# Mutating an antibody Fv against the UPF0102 protein SACS_1235

A glutamate on one of the target's helices is the landmark of this site, with the backbone of the antibody's CDR-H3 loop hydrogen bonding to it. The target is the UPF0102 protein SACS_1235 from Acetobacteraceae, possibly just one domain of it. All structures and binding effects here come from a computer model's assessment of the interface, and none is measured.

Target sequence: MAYQAGKQAEDAAAEFLARQGYTPLARRLRTPCGEIDLLVANDEWLLAIEVKQRTTLSEARYALSPQQSQRLLRAFAFILETRPDWQRPNTRLDVLVIDKTGRIEQIEDALRLY

Starting Fv: VH: QVQLVQSGAEVKKPGSSVKVSCKASGGAFSKYGINWVRQAPGQGLEWMGGILIIYDLTNYAQKFQGRVTITADKSTSTAYMELSSLRSEDTAVYYCARPRKKFTFGLSPLAVWGQGTTVTVSS VL: QSVLTQPPSASGTPGQRVTISCSGSSSNIGSLKVNWYQQLPGTAPKLLIYDNNKRPSGVPDRFSGSKSGTSASLAISGLQSEDEADYYCAAGDLSSLTQVFGGGIKLTVL

This is the structural model for those sequences.
């Protein structure tokens, strides 16, 4: 069973992405289609980030149900359509999984696999 | 410069289905949306639905929910709209259209339009 | 029965300025951007104005758009005979999460 991330996990995710050169654009961004945990960008990429806490990173492969994936895709599509100032040449939706020890695994392009 | 070329006119009986194709050229097909808009004779434009191809994400107007299916084939750069359980009121010109920007579909301005496909439903 | 309201017709004479209106609600024009389409008889619609007031390449600057509150306007200056067409306003709608159109307005050039 997936746990929703707390503020500490989201802070850790944001810091992890900042070290990779991403600038935060929004956190807990509400849309009519759902909420995006974290939205970050550099010059080439706009990333929507779903933050998950798990007991182990091995559970990361099962982090999102089909229903969760659809809601996240619709929320991200809404942002892309309504915020042209945030658009970049490339977009991706990733999952960051944080285990109980604070280790982070980034699952790139997590929603296209379905 | 992108072009959208649609399949030819169709005459259908009530209760049947129609599947209209929309082939795109000259662009990055999979990163765009395709929308479907119809126009009954002497009437205005009516948005039916769309697909954001890269994510296979569809959205349909409530009026058509359950009767319309929009799909895309990336290998042929072709989108399809299938409308089932046809009635005489479905007689219209059906257009496909593409937004001006990548990664958008159902709320965005439609920059490129197909030539239209006339579907006539008569008994 | 269109979600956006337009008068059914308008007219003008060559060289004049014509303003075409479009009325919506807080869930569409009041929250999202307005686009305008021109449809010449027997042809597909063509994007004329997007994002309230921007012109695609190839659209003359005598076409301009504006938005105030829940209403939008398309202005055509220096009216020409080829401007005789149907004009549709459109916007996204947050309550339905779809695109909505006006009923269209037939512009006659006298």
């Amino acid at each position: 069973m997936a746990y929703q991330a707390g503020k500490q996990a989201e802070d850790a995710a944001a810091e992890f992405l900042a070290r990779q050169g991403y600038t935060p654009l929004a956190r807990r961004l509400r849309t009519p289609c759902g909420e995006i945990d974290l939205l970050v960008a550099n010059d080439e990429w706009l990333l929507a980030i779903e933050v998950k806490q798990r007991t182990t990173l091995s559970e990361a492969r099962y982090a999102l149900s089909p229903q969760q994936s659809q809601r996240l895709l619709r929320a991200f599509a809404f942002i892309l359509e309504t915020r042209p100032d945030w658009q970049r040449p490339n977009t991706r939706l990733d999952v960051l999984v944080i285990d109980k020890t604070g280790r982070i695994e980034q699952i790139e392009d997590a929603l296209r696999l379905y | 410069q992108v072009q959208l070329v649609q399949s030819g006119a169709e005459v259908k009986k009530p209760g049947s289905s129609v599947k209209v194709s929309c082939k795109a050229s000259g662009g990055a097909f999979s990163k765009y949306g395709i929308n479907w808009v119809r126009q009954a004779p002497g009437q205005g434009l009516e948005w039916m639905g769309g697909i954001l191809i890269i994510y296979d994400l569809t959205n349909y107007a409530q009026k058509f929910q359950g009767r319309v299916t929009i799909t895309a084939d990336k290998s042929t750069s072709t989108a399809y709209m299938e409308l089932s359980s046809l009635r005489s009121e479905d007689t219209a010109v059906y257009y496909c259209a593409r937004p001006r920007k990548k990664f958008t579909f159902g709320l965005s301005p439609l920059a490129v339009w197909g030539q239209g496909t006339t579907v006539t439903v008569s008994s | 029965q269109s979600v956006l309201t337009q008068p059914p017709s308008a007219s003008g004479t060559p060289g004049q300025r014509v303003t075409i209106s479009c009325s919506g609600s807080s869930s569409n024009i009041g929250s999202l951007k307005v686009n305008w389409y021109q449809q010449l008889p027997g042809t597909a619609p063509k994007l004329l104005i997007y994002d309230n007031n921007k012109r695609p390449s190839g659209v003359p600057d005598r076409f301009s758009g504006s938005k105030s509150g829940t209403s939008a306007s398309l202005a055509i200056s220096g009216l020409q005979s080829e401007d005789e067409a149907d004009y549709y306003c459109a916007a996204g709608d947050l309550s339905s999460l779809t695109q909505v159109f006006g009923g269209g307005i037939k512009l006659t050039v006298l």

Numbering runs sequentially along each chain and follows no antibody scheme. Residues labelled heavy or light belong to the antibody.

## Heavy Phe105→Ile and Leu107→Tyr

Both original residues hydrogen bond to target Glu81 through their backbones, and heavy Leu107 also rests against target Phe78 and Glu81. Predicted binding is weaker than for the starting design, which remains the current lead. The mutant cannot be placed reliably on the target. Tyrosine may be too bulky for the leucine's spot, but either mutation could be responsible.

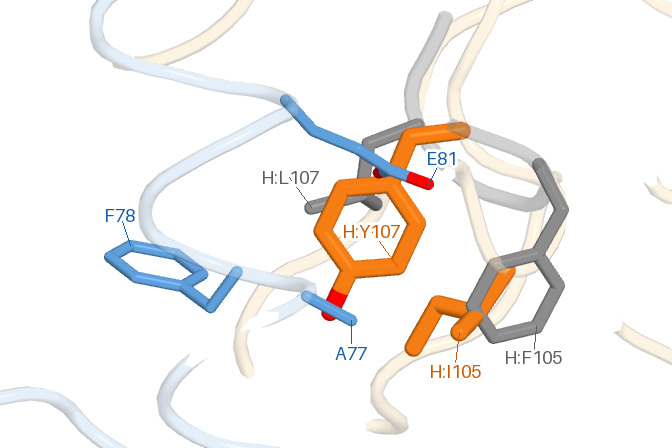
Heavy Phe105→Ile and Leu107→Tyr near target Ala77, Phe78 and Glu81, with old side chains gray, new ones orange and target residues blue. Here and below, any dashes link polar atoms that lie close in one sampled model; the text follows the consensus of the predictions, so the two can differ.

## Heavy Tyr55→Asp

In CDR-H2, heavy Tyr55 lies against target Leu73 and Arg112. Predicted affinity falls with aspartate, and no dependable binding mode emerges. A short carboxylate probably cannot replace a ring's contact with leucine, even with an arginine nearby.

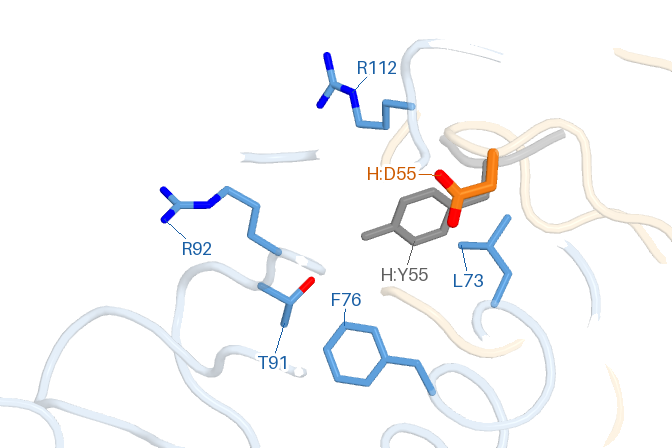
Heavy Tyr55→Asp laid onto the lead's pose, near target Leu73, Phe76 and Arg112.

## Light Leu97→Asn

Light Leu97, in CDR-L3, contacts target Pro32 and Cys33. The mutation is predicted to weaken binding. The mutant's contacts are uncertain, but a polar amide is plausibly a poor partner for these largely nonpolar residues.

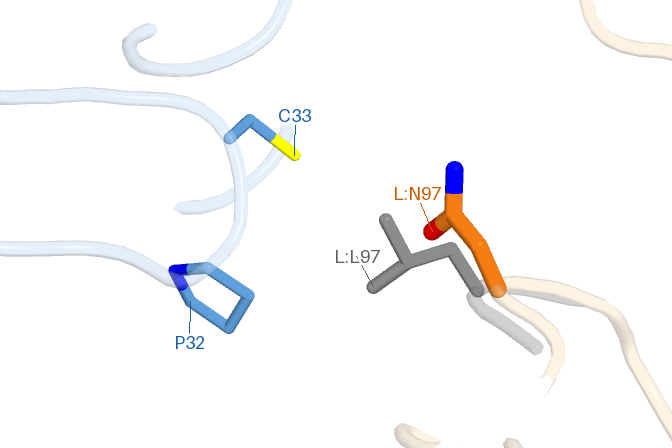
Light Leu97→Asn superimposed on the lead's pose, beside target Pro32 and Cys33.

## Heavy Asn59→Phe and light Leu97→Gln

Heavy Asn59 in CDR-H2 only grazes target Arg74, while light Leu97 meets target Pro32 and Cys33. The calculation disfavors this pair and gives no trustworthy pose. That fits a cost for putting an amide at light 97, although the new phenylalanine may contribute.

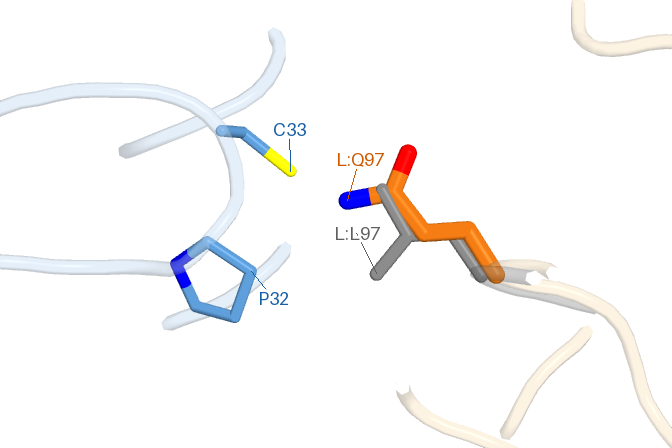
Light Leu97→Gln laid onto the lead's pose, with target Pro32 and Cys33.

## Heavy Tyr55→Arg and light Leu97→Phe

This mutant replaces both the tyrosine against target Leu73 and Arg112 and the leucine against target Pro32 and Cys33. It is predicted to destabilize the complex. Its placement is unresolved, so repulsion between heavy Arg55 and target Arg112 is only a possibility, as is crowding by the light chain's new ring.

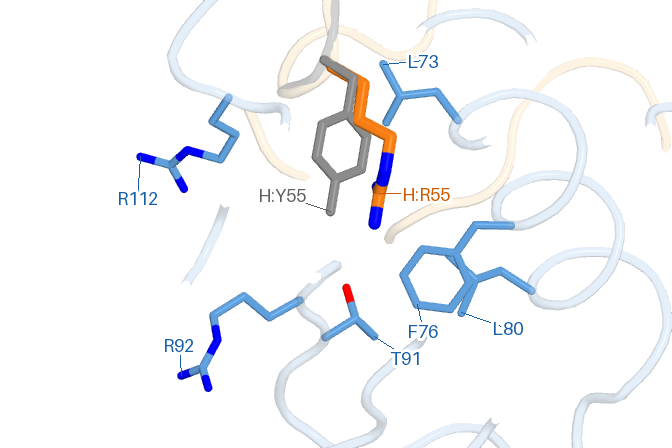
Heavy Tyr55→Arg overlaid on the lead's pose, near target Leu73, Arg92 and Arg112.

## Heavy Gly106→Gln

Heavy Gly106 supplies one of the CDR-H3 backbone hydrogen bonds to target Glu81. With glutamine here, predicted binding is much stronger, and this mutant becomes the current lead.

The backbone bond persists, while light Leu97 loses its contact with target Pro32. These contacts do not explain so large a gain. Glycine is unusually flexible, so replacing it may help the loop hold its binding shape.

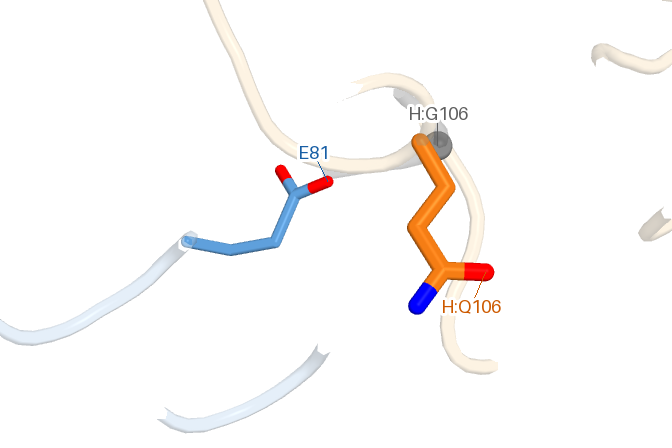
Heavy Gly106→Gln beside target Glu81.

## Heavy Leu57→Trp

Heavy Leu57 of CDR-H2 sits against Leu73 and Arg74 on the target helix. Predicted affinity falls sharply relative to the new lead. The model finds no convincing arrangement, perhaps because an indole is too large for a space that accommodates leucine.

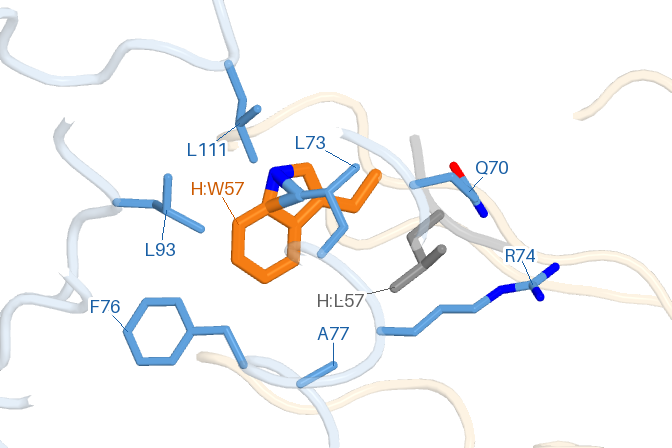
Heavy Leu57→Trp among target Gln70, Leu73, Arg74 and Ala77.

## Heavy Lys101→Arg and Phe105→Tyr

In CDR-H3, heavy Lys101 brushes target Pro84 and Gln87, and heavy Phe105 bonds to target Glu81 through its backbone. Together the mutations are predicted to strengthen binding, and both enter the current lead.

Heavy Arg101 now lies against target Pro84, while heavy Tyr105 keeps the backbone bond. The flat guanidinium group may offer proline a broader surface than lysine does, though the pairing leaves each mutation's share unknown.

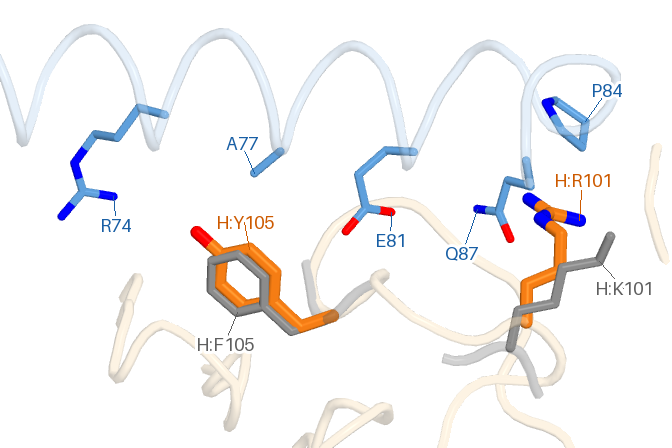
Heavy Lys101→Arg and Phe105→Tyr with target Arg74, Glu81, Pro84 and Gln87.

## Light Leu94→Phe

Light Leu94 in CDR-L3 touches target Phe78. The mutant has weaker predicted binding and is dropped. Yet the new ring reaches both target Phe78 and Pro32, and light Leu97 picks up target Cys33. The contacts leave the loss unexplained: touching more of the target need not improve a prediction.

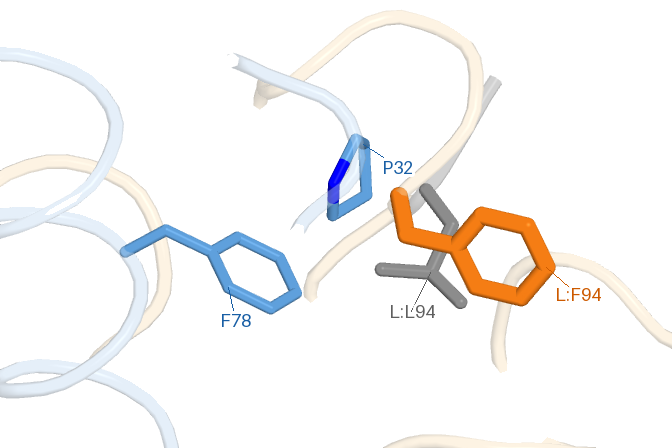
Light Leu94→Phe next to target Pro32 and Phe78.

## Heavy Leu57→Ile and Gln106→Arg

Heavy Leu57 contacts target Leu73 and Arg74. In the current lead, heavy Gln106 leans on target Glu81 as well as bonding to it through the backbone. This combination is disfavored by the calculation.

Isoleucine keeps the leucine's partners. Heavy Arg106 retains the backbone bond and forms a salt bridge with target Glu81, but it also approaches positively charged target Arg74, and heavy Ser108 loses its hydrogen bonds to the glutamate. Those costs may outweigh the salt bridge and other gains, including a hydrogen bond from heavy Tyr55 to target Thr91. An effect of isoleucine's different branching cannot be excluded.

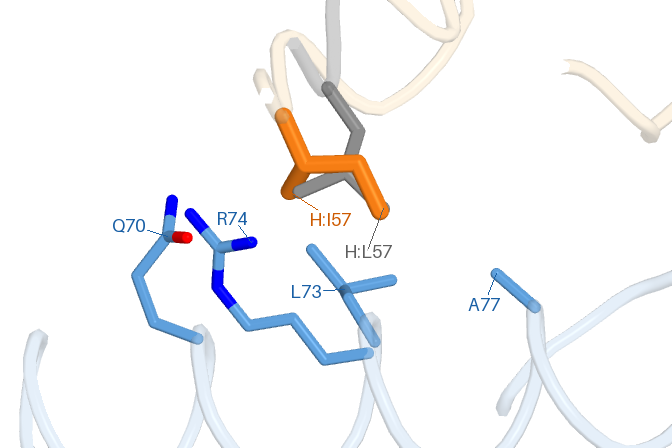
Heavy Leu57→Ile near target Gln70, Leu73, Arg74 and Ala77.

## Heavy Tyr105→Trp and Leu107→Gln

Both positions make backbone bonds to target Glu81, with heavy Leu107 also nestled against that residue and target Phe78. Predicted affinity falls.

The backbone bonds survive, and tryptophan adds contact with the glutamate. However, heavy Gln107 lacks the leucine's packing, heavy Gln106 stops leaning on target Glu81, and light Leu97 loses the contact it has in the lead with target Phe78. Poorer nonpolar cover for that ring is a likely cause, though neither mutation is tested alone.

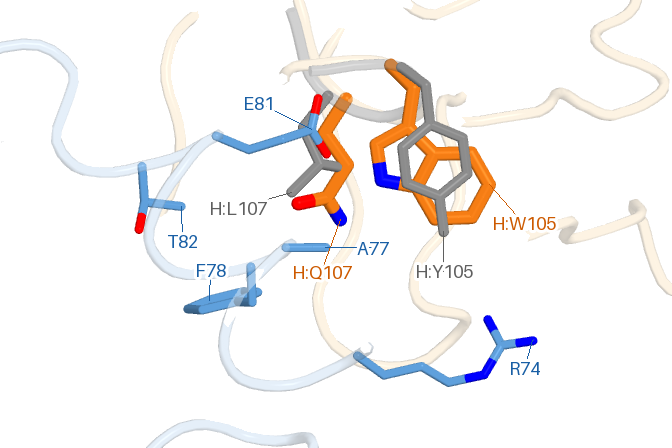
Heavy Tyr105→Trp and Leu107→Gln around target Ala77, Phe78, Glu81 and Thr82.

## Heavy Leu57→Gln

Here the leucine against target Leu73 and Arg74 becomes a polar residue of similar size. The mutation is predicted to destabilize the complex severely.

The pose shifts, and glutamine retains only target Leu73. Heavy Thr58 loses its backbone bond to target Arg74, and packing disappears between heavy Gln106 and target Glu81 and between light Leu97 and target Phe78. The leucine therefore seems to help seat the whole Fv.

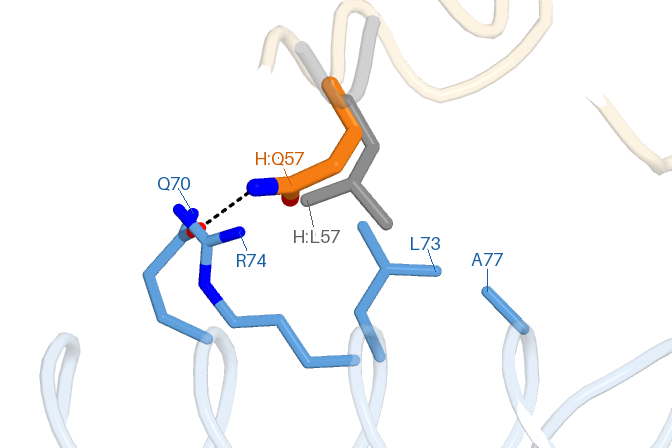
Heavy Leu57→Gln with target Gln70, Leu73, Arg74 and Ala77.

## Heavy Leu52→Met and Tyr105→Arg

Heavy Leu52 in CDR-H2 makes glancing contact with target Ala77, and the backbone of heavy Tyr105 bonds to target Glu81. Predicted binding is far weaker, with no reliable structure to inspect. The arginine might be repelled by target Arg74, or methionine might unsettle CDR-H2.

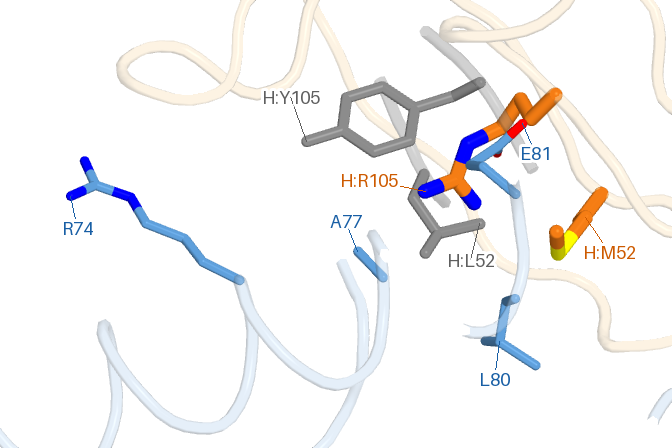
Heavy Leu52→Met and Tyr105→Arg near target Arg74, Ala77, Leu80 and Glu81.

## Heavy Phe103→Lys and Ser108→Asn

Within CDR-H3, heavy Phe103 lies across target Leu80, Pro89, Asn90 and Thr91, while heavy Ser108 bonds to target Glu81 through both backbone and side chain. The calculation strongly disfavors this mutant and cannot settle on its placement. Lysine probably puts charge where a ring fits well, and asparagine may not reproduce the hydroxyl's geometry. Either could account for the drop.

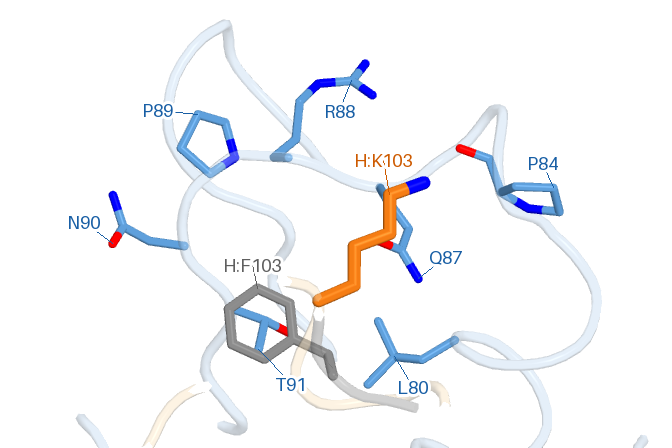
Heavy Phe103→Lys laid onto the lead's pose, among target Leu80, Pro89, Asn90 and Thr91.

## Heavy Tyr55→Phe and Lys102→Ile

In the current lead, heavy Tyr55 touches target Leu73 and Leu113, and heavy Lys102 in CDR-H3 makes a backbone bond to target Gln87. Predicted affinity rises, so both mutations are carried forward.

Heavy Phe55 rests on target Leu73 and Phe76, and heavy Ile102 on target Gln87 and Pro89. Heavy Arg101 also gains a hydrogen bond to the backbone of target Leu80. More hydrophobic side chains plausibly suit these patches, although the benefit can only be assigned to the pair.

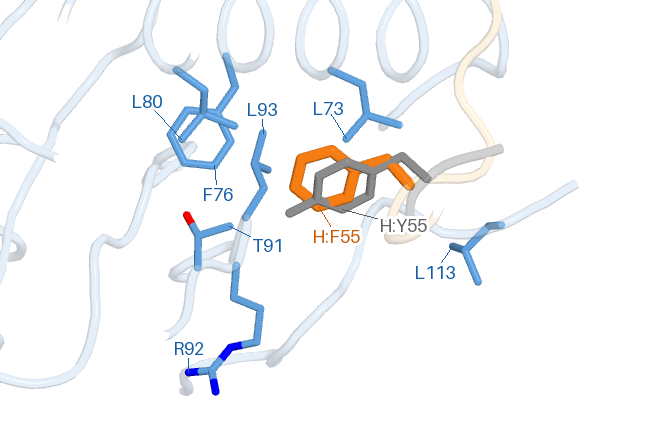
Heavy Tyr55→Phe with target Leu73, Phe76, Thr91 and Leu113.

## Heavy Ile54→Leu and Arg101→Ile

Heavy Ile54 in CDR-H2 just reaches target Thr91. Heavy Arg101 contacts target Pro84 and hydrogen bonds to the backbones of target Leu80 and Glu81. The pair is predicted to weaken binding, so the lead stands.

Heavy Leu54 remains marginal, and heavy Ile101 only skims target Pro84 and Gln87. Heavy Ile102 trades packing for a backbone bond to target Gln87, which heavy Phe103 now touches. The likeliest cost is losing the arginine's hydrogen bonds, which a hydrocarbon side chain cannot make.

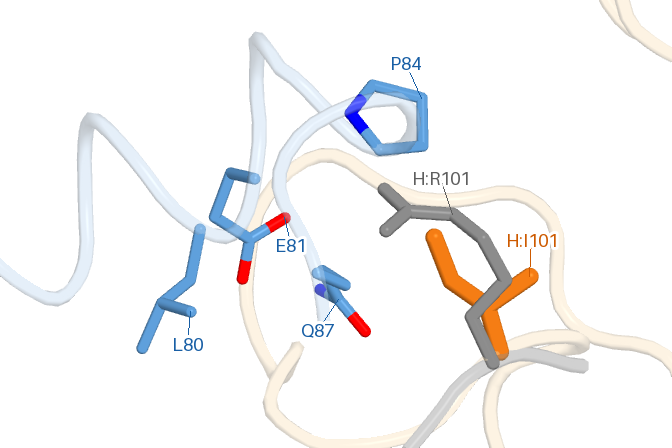
Heavy Arg101→Ile beside target Leu80, Glu81, Pro84 and Gln87.

## The resulting Fv

The best design in this series carries heavy Tyr55→Phe, Lys101→Arg, Lys102→Ile, Phe105→Tyr and Gly106→Gln, with the light chain unchanged. Its interface is modelled with confidence, and its predicted binding is much stronger than that of the start.

Its sequence: VH: QVQLVQSGAEVKKPGSSVKVSCKASGGAFSKYGINWVRQAPGQGLEWMGGILIIFDLTNYAQKFQGRVTITADKSTSTAYMELSSLRSEDTAVYYCARPRRIFTYQLSPLAVWGQGTTVTVSS VL: QSVLTQPPSASGTPGQRVTISCSGSSSNIGSLKVNWYQQLPGTAPKLLIYDNNKRPSGVPDRFSGSKSGTSASLAISGLQSEDEADYYCAAGDLSSLTQVFGGGIKLTVL

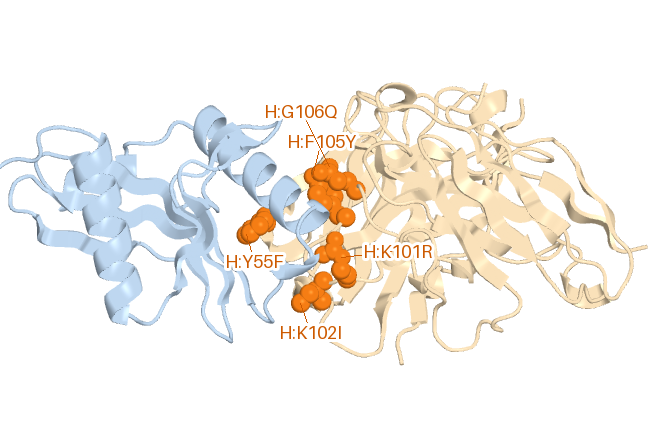
The whole complex, with the target pale blue, the Fv pale orange and side chains that differ from the start as orange spheres.

## What this target wants from a binder

The predictions favor a loop that holds target Glu81 with the backbone of heavy 105 to 108, helped by the hydroxyl of heavy Ser108. Glutamine is strongly preferred to glycine at heavy 106, the only gain traced to a single mutation. The best design has tyrosine at heavy 105 and an arginine at heavy 101 that reaches the target backbone. Heavy Lys31, never varied, adds hydrogen bonds to target Pro89 and Asn90.

Around this polar center, the predictions favor nonpolar side chains of suitable size. That means leucine at heavy 57 against target Leu73 and Arg74, an uncharged ring at heavy 55, and isoleucine and phenylalanine at heavy 102 and 103 by target Pro89. Leucines at heavy 107, light 94 and light 97 cover target Phe78.

Single mutants argue against aspartate at heavy 55, tryptophan or glutamine at heavy 57, phenylalanine at light 94 and asparagine at light 97. Paired mutants suggest, less firmly, avoiding positive charge at heavy 55, 103, 105 and 106, and keeping heavy Arg101 and Leu107. A new salt bridge to target Glu81 does not guarantee better predicted binding, so check that the surrounding hydrogen bonds survive.